A glutamate on a loop of bacterial biotin carboxylase is the most distinctive residue of this site, because two arginines of the starting antibody Fv reach for it at once. Around it lie more acidic side chains, a methionine-rich patch and a loop of glycine, glutamine and proline.

The target sequence: MSETIQSDMGANVWKILVAPGDRVEEESTLMILEAMKMEIPILAEDAGTVVAVHVAEGDSVASGQPLVEFETA

The starting design: VH: EVQLVQSGAEVKKPGESLKISCKGSGYSFIFRSHGWVRQMPGKGLEWMGIINPVFSVTRYSPSFQGQVTISADKSITTAYLQWSSLKASDTAMYYCARDITPGTGQGFKLWGQGTLVTVSS VL: DIVMTQTPLSSPVTLGQPASISCRSSQSVQQSYGNNQLSWLQQRPGQPPRLLIYEASNRKSGVPDRFSGSGAGTDFTLKISRVEAEDVGVYYCMQTLKDPWTFGGGTKVEIK

Modelled complex:
Amino acid sequence: MSETIQSDMGANVWKILVAPGDRVEEESTLMILEAMKMEIPILAEDAGTVVAVHVAEGDSVASGQPLVEFETA
Amino acid sequence: EVQLVQSGAEVKKPGESLKISCKGSGYSFIFRSHGWVRQMPGKGLEWMGIINPVFSVTRYSPSFQGQVTISADKSITTAYLQWSSLKASDTAMYYCARDITPGTGQGFKLWGQGTLVTVSS
Amino acid sequence: DIVMTQTPLSSPVTLGQPASISCRSSQSVQQSYGNNQLSWLQQRPGQPPRLLIYEASNRKSGVPDRFSGSGAGTDFTLKISRVEAEDVGVYYCMQTLKDPWTFGGGTKVEIK
């Protein structure tokens, strides 16, 4: 079963570095959010494959909002 | 290797101060939250609080607010738990643990080995 | 505070037989976007806790498939399909939806 990677704060989506189907390694940056004038990377905890990206660059996101659906090996 | 390594066991007297450490390595320390959990002898687990190092934001359980200080030093990738005046009731095992922040599934995925603190006269 | 109630307190089990541990929360631990903020931890004798299950049902990488989690909202279950000697220890549920984060009281699994 895939897991949903979600924001833990209100933020803006600054950069999205992955697309559905991409294979990523542990600690890979999936996207970068901007909050409180800081760049906050969204990191993969485990190696796996991106299933879906639920947001677009420039979106505002809220705490708990889904960002990326990710399937671990 | 991704790991949390805590400072060694402590034997202290009531009224003494103490600062124990938790060094994270093998991951991006500043983008992960780090928490502390107490386990009194023979008892279960108690969440003490958590720190977000990038924002220097600390959250405490009400049971521990004002009783301990949680801090971090980003330059040496280390979280700390500190008492200004220990009590005998502080005798316990103390674990540090790392959350995924920001990320999937809140909770503690990586745990340190524990630091036994013994406070006795 | 969200109170987490585990049953049973002790679960003596014959090797190779299943074990089932219940965790109930005093209020929903399901966030508004649907994920359950509920984890299961194992603490073997003399060792720190380790994560088994997160988001109620997701097994952490490296955890044997005999461990499974289920449930939603307020009622959760950890199952061990065939208990092995290395499964002896105390199991805790933990909610991370609301501060303070809270644990269940623990369930001791032991071989009888």

Every structure and binding effect here is computed, and none is measured in a laboratory. Numbering runs sequentially along each chain, not by an antibody scheme. Binder residues are marked heavy-chain or light-chain, and the rest, like that glutamate, E45, are the target's.

## Light-chain N35F

Does predicted binding survive light-chain N35F intact? Yes, and it improves greatly. The asparagine in CDR-L1 only grazes target T4 and Q6, whereas phenylalanine rests against both and against P66. The ring probably fills space that the small amide leaves open. Nearby, light-chain Q31 gains a hydrogen bond to the G64 backbone, and light-chain E55 gains one to Q6. This variant becomes the best design so far.

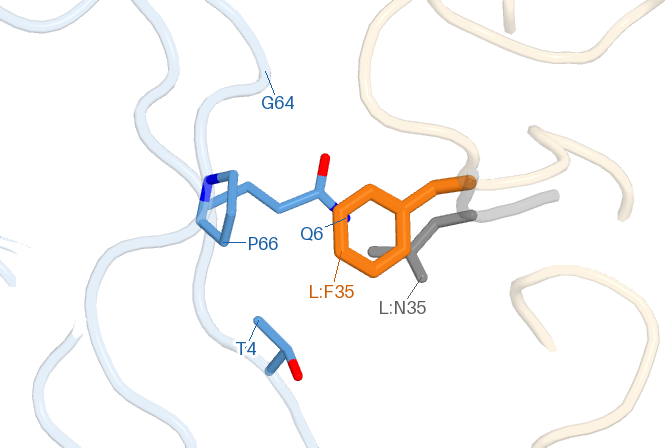
Light-chain N35F beside target T4, Q6, G64 and P66, with the old side chain gray, the new one orange and target residues blue. Each close-up shows one of several predicted models, with close polar atoms joined by dashes; the description keeps to bonds found in a majority of the models.

## Heavy-chain F55I

Into which bin does heavy-chain F55I go: stronger binder, weaker binder or no change? A much weaker binder, by prediction. This CDR-H2 phenylalanine spans target M9, M36, M38 and I40, while isoleucine reaches only M36. Being hydrophobic is apparently not enough, and the patch seems to need a broad ring. Phenylalanine stays.

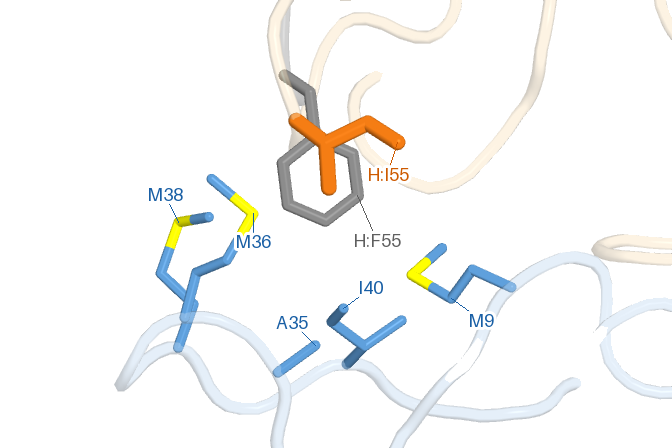
Heavy-chain F55I with target M9, M36, M38 and I40.

## Light-chain Y33N

Would you expect light-chain Y33N to keep, gain or lose binding? It is predicted to lose a great deal. The tyrosine lies along target G64, Q65 and P66 and hydrogen-bonds to Q65. The variant cannot be placed reliably on the target, so we can only infer that asparagine is too small to cover this loop.

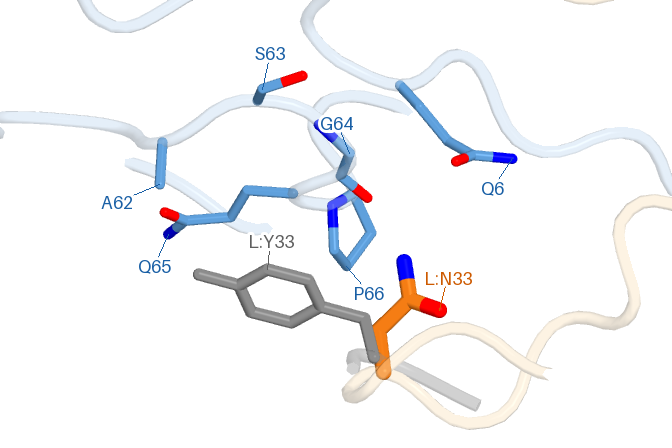
Light-chain Y33N, laid onto the earlier pose, near target G64, Q65 and P66.

## Heavy-chain T104Y

Could you say whether the binder attaches better after heavy-chain T104Y? No, it is modelled to attach about as before. Threonine in CDR-H3 touches target D8, and tyrosine meets E3, I5 and E45 instead. The exchange appears to be an even one, and threonine is retained.

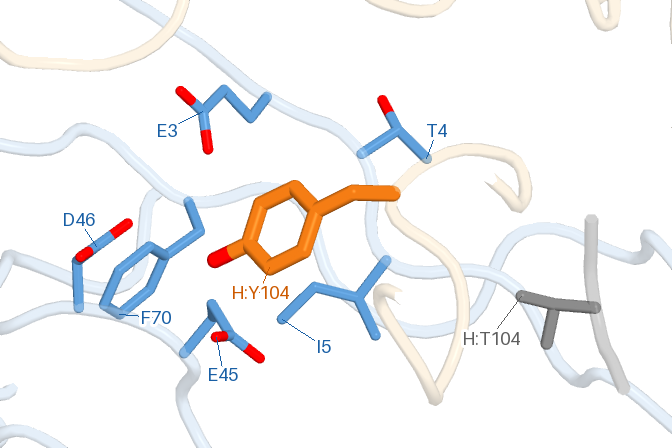
Heavy-chain T104Y near target E3, I5 and E45, with the old binder laid onto the new pose.

## Heavy-chain Y27H/R32W

Is predicted binding increased, decreased or unchanged by heavy-chain Y27H/R32W? Decreased, sharply. In CDR-H1, the tyrosine hardly reaches target E27, but the arginine forms salt bridges with E27 and E45 and leans on L43. The variant has no dependable pose. Losing the positive charge is the likelier cause, though neither substitution is tested alone.

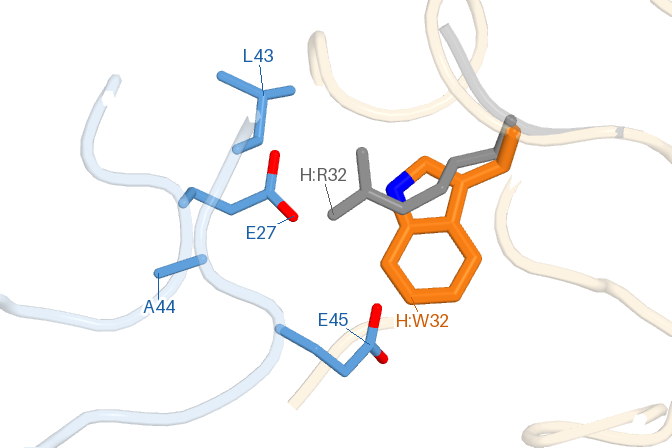
Heavy-chain R32W, laid onto the earlier pose, near target E27, L43 and E45.

## Heavy-chain P102K

Does binding come through heavy-chain P102K intact? Yes, the prediction is about the same. Proline sits against target D8, and lysine only brushes it, forming no salt bridge despite the opposite charges. Heavy-chain K109 gains a hydrogen bond to the E45 backbone, but with no net benefit the substitution is left behind.

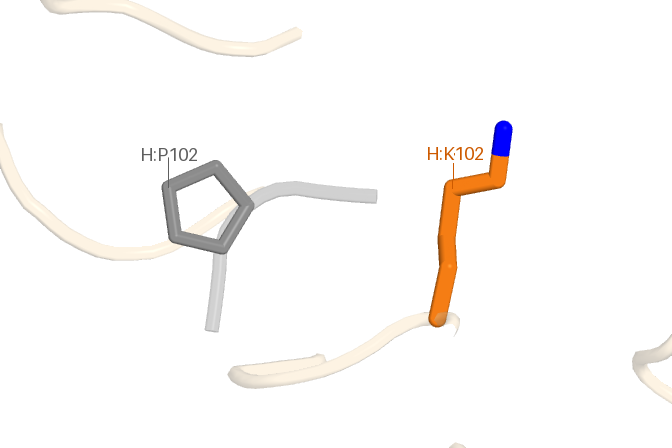
Heavy-chain P102K, with the old binder laid onto the new pose and no target residue close enough to draw.

## Heavy-chain I100A

How would you sort heavy-chain I100A: stronger, weaker or no change? No change is predicted. Alanine touches target E45 as isoleucine does. Heavy-chain T101 gains hydrogen bonds to E45 and the L43 backbone, while heavy-chain T104 loses contact with D8. The extra bulk seems dispensable, but the best design so far keeps its isoleucine.

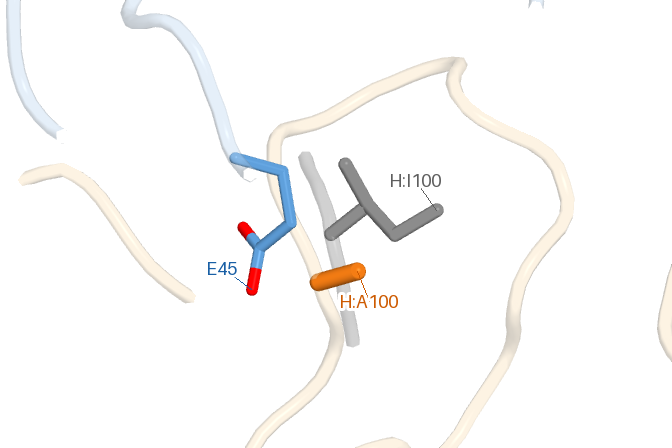
Heavy-chain I100A beside target E45.

## Heavy-chain F31L

Should we expect heavy-chain F31L to keep, gain or lose binding? It is expected to lose binding. Phenylalanine covers target I40, P41 and L43, and leucine gives up I40. Heavy-chain R32 also slips off L43, and heavy-chain T104 off D8. The smaller side chain probably cannot span this hydrophobic strand, so the ring remains.

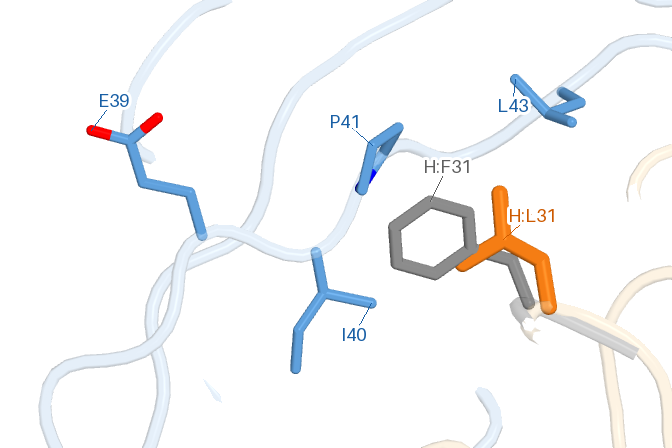
Heavy-chain F31L with target I40, P41 and L43.

## Light-chain Y33V/F35V

Does the binder attach better after light-chain Y33V/F35V? No, it is predicted to attach far less well. Together the rings cover target T4, Q6 and the stretch from G64 to P66, and with valines no trustworthy complex emerges. Short, branched side chains presumably lack the reach, although we cannot divide the loss between them.

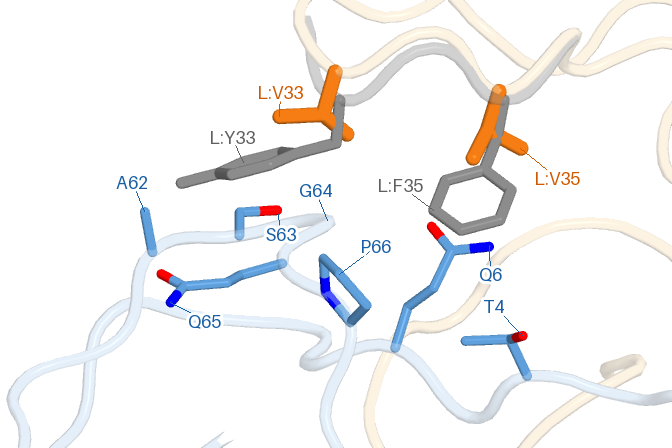
Light-chain Y33V/F35V, laid onto the earlier pose, near target T4, Q6 and G64 to P66.

## Heavy-chain T104K and light-chain Y33Q

How would you classify binding after heavy-chain T104K/light-chain Y33Q: increased, decreased or unchanged? Greatly decreased, in the computation. The threonine meets target D8 and the tyrosine meets G64 to P66, but where their replacements sit is uncertain. Light-chain Y33N makes the missing ring the main suspect, without clearing the lysine.

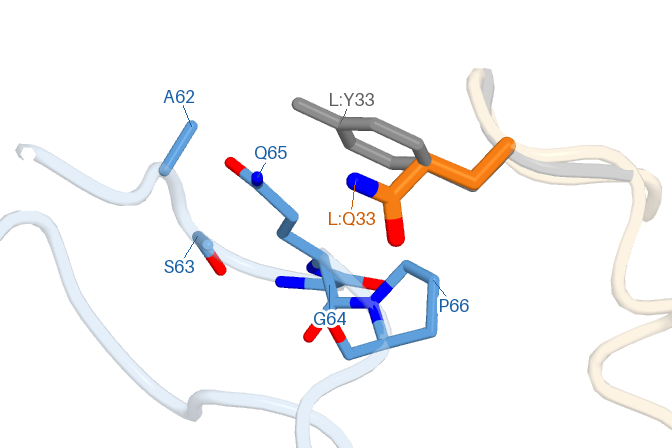
Light-chain Y33Q, laid onto the earlier pose, near target G64, Q65 and P66.

## Heavy-chain R98M

Does predicted binding survive heavy-chain R98M? No, it weakens severely. Arginine makes a salt bridge with target E45, and with methionine the antibody finds no convincing position. Methionine keeps much of the length but none of the charge, which suggests that the ionic pairing is what matters.

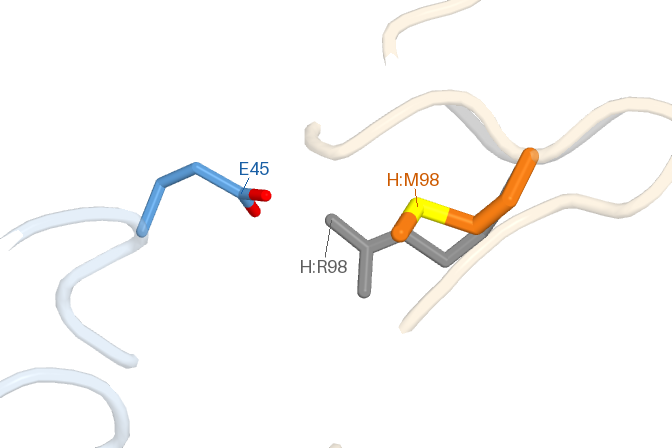
Heavy-chain R98M, laid onto the earlier pose, beside target E45.

## Heavy-chain T101S/P102L

Which bin takes heavy-chain T101S/P102L: stronger, weaker or no change? A stronger binder, by prediction. Where threonine only skims target Q6 and D8, serine hydrogen-bonds to D8. Leucine keeps proline's contact with D8 and adds a backbone hydrogen bond, plausibly because it has the amide hydrogen that proline lacks. Heavy-chain T104 also bonds to D8, and heavy-chain K109 to the E45 backbone. The credit belongs to the pair, and both are carried forward.

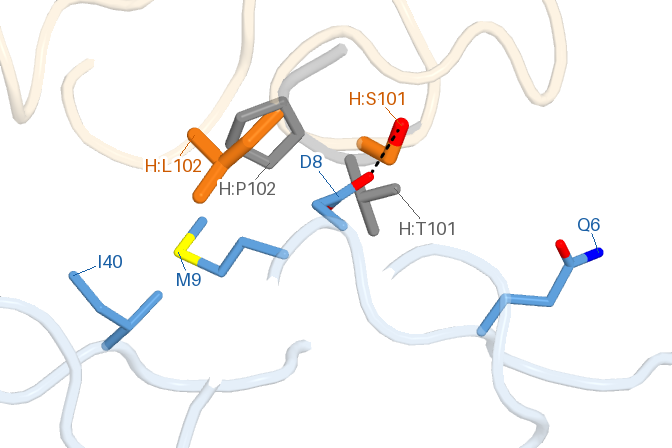
Heavy-chain T101S/P102L with target Q6, D8, M9 and I40.

## Heavy-chain Q106R

Is heavy-chain Q106R expected to keep, gain or lose binding? It is expected to gain. Glutamine and arginine both lie against target Q6, and elsewhere heavy-chain V54 picks up contact with I40. A positive charge may suit this acidic site, but the contacts do not clearly explain the gain. The arginine joins the best design so far.

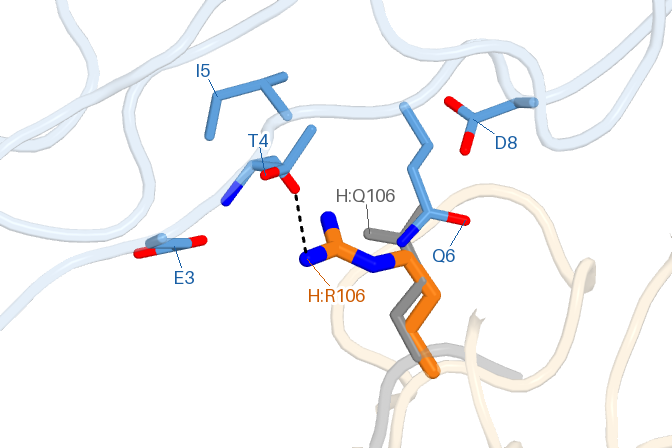
Heavy-chain Q106R near target E3, Q6 and D8.

## Light-chain F35E

Can you say whether the binder attaches better after light-chain F35E? No, it is modelled to attach less well. Of the ring's partners, target T4, Q6 and P66, glutamate keeps only Q6. Heavy-chain L102 also loses its backbone bond to D8, and heavy-chain R106 its contact with Q6. A carboxylate seems a poor replacement for a flat nonpolar face.

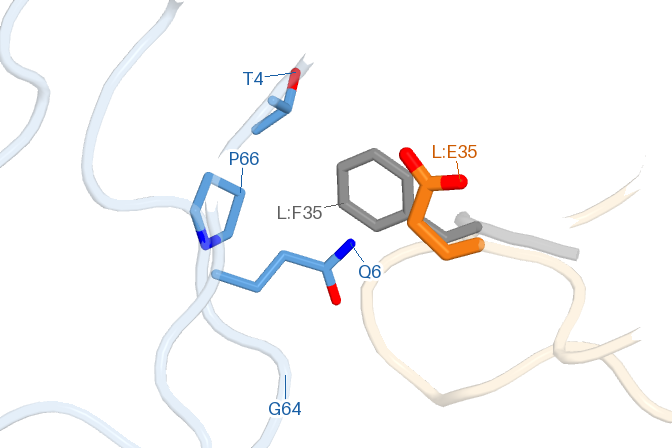
Light-chain F35E with target T4, Q6, G64 and P66.

## Heavy-chain Y27N and light-chain Q31Y

Does heavy-chain Y27N/light-chain Q31Y leave predicted binding increased, decreased or unchanged? Decreased, by a wide margin. The heavy-chain position is peripheral before and after. The light-chain glutamine, however, hydrogen-bonds to target Q6 and the G64 backbone, whereas tyrosine bonds to S63 and rests on G64. Heavy-chain S28 also loses its backbone bond to E27, and heavy-chain V54 leaves I40. With losses on both chains, either substitution could be responsible.

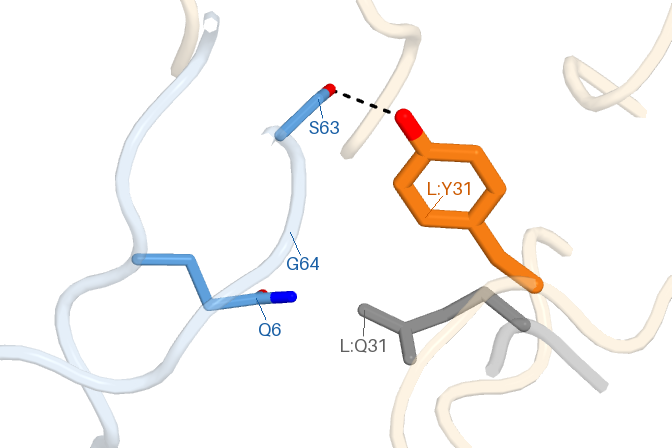
Light-chain Q31Y with target Q6, S63 and G64.

## Heavy-chain S101V and light-chain Y33W

Does binding survive heavy-chain S101V/light-chain Y33W intact? No, it is predicted to weaken. Valine has no hydroxyl to keep serine's bond to target D8. Tryptophan still covers G64 to P66 and reaches A62, but drops the bond to Q65. Heavy-chain R106 and light-chain Q31 lose interactions with Q6, and heavy-chain L102 with M9. The cause could be the lost hydroxyl at D8, the bulkier ring or both.

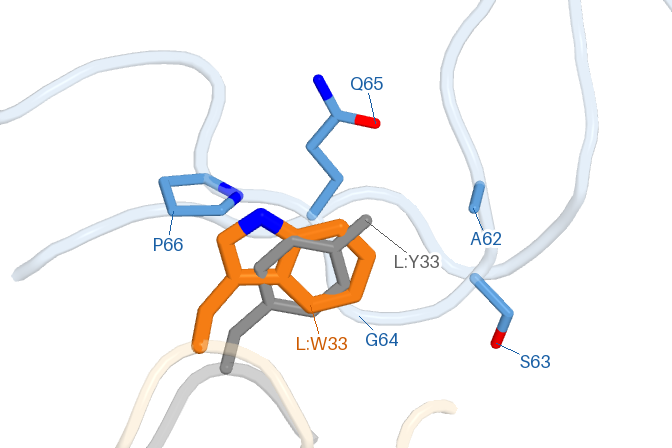
Light-chain Y33W beside target A62 to P66.

## Light-chain Y33F

Where does light-chain Y33F belong: stronger, weaker or no change? No change in predicted binding. Phenylalanine gives up the hydrogen bond to target Q65, yet still lies along G64 to P66 and also touches A62. Set beside light-chain Y33N, this suggests that the ring matters more than its hydroxyl. Tyrosine is kept.

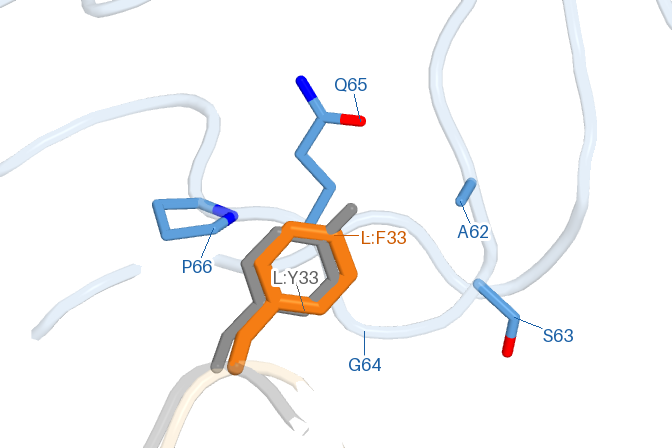
Light-chain Y33F beside target A62 to P66.

## What this target wants

The best design overall carries light-chain N35F and heavy-chain T101S/P102L/Q106R. It is predicted to bind far better than the start, with a confidently modelled interface.

Its sequence: VH: EVQLVQSGAEVKKPGESLKISCKGSGYSFIFRSHGWVRQMPGKGLEWMGIINPVFSVTRYSPSFQGQVTISADKSITTAYLQWSSLKASDTAMYYCARDISLGTGRGFKLWGQGTLVTVSS VL: DIVMTQTPLSSPVTLGQPASISCRSSQSVQQSYGFNQLSWLQQRPGQPPRLLIYEASNRKSGVPDRFSGSGAGTDFTLKISRVEAEDVGVYYCMQTLKDPWTFGGGTKVEIK

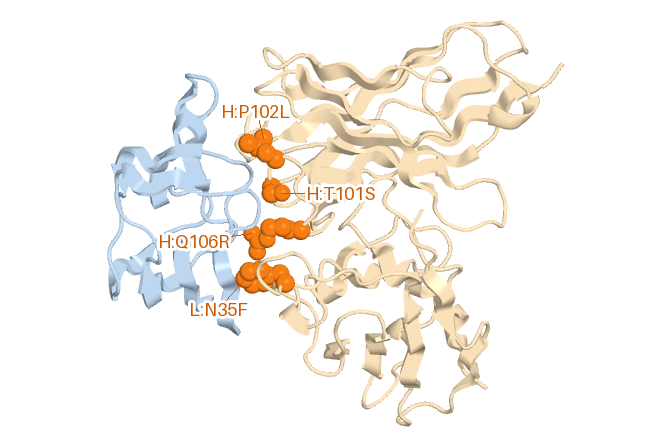
The whole final complex, with the target pale blue, the binder pale orange and side chains that differ from the start as orange spheres.

The predictions favor aromatic rings on the target's nonpolar surfaces: heavy-chain F55 over the methionines, heavy-chain F31 along I40 to L43, light-chain F35 against T4, Q6 and P66, and tyrosine or phenylalanine at light-chain 33 along G64 to P66.

They also favor positive charge facing E45, from heavy-chain R98 and probably heavy-chain R32, and they prefer arginine at heavy-chain 106. Target D8 is best served by heavy-chain S101 and L102 together, offering side-chain and backbone hydrogen bonds. Light-chain Q31 looks worth keeping, though that evidence comes from a paired substitution. Heavy-chain positions 100 and 104 tolerate a change of size.

What should you avoid? The predictions argue against trading the interface rings for smaller aliphatic or polar side chains, placing an acid at light-chain 35, and removing the charge that meets E45.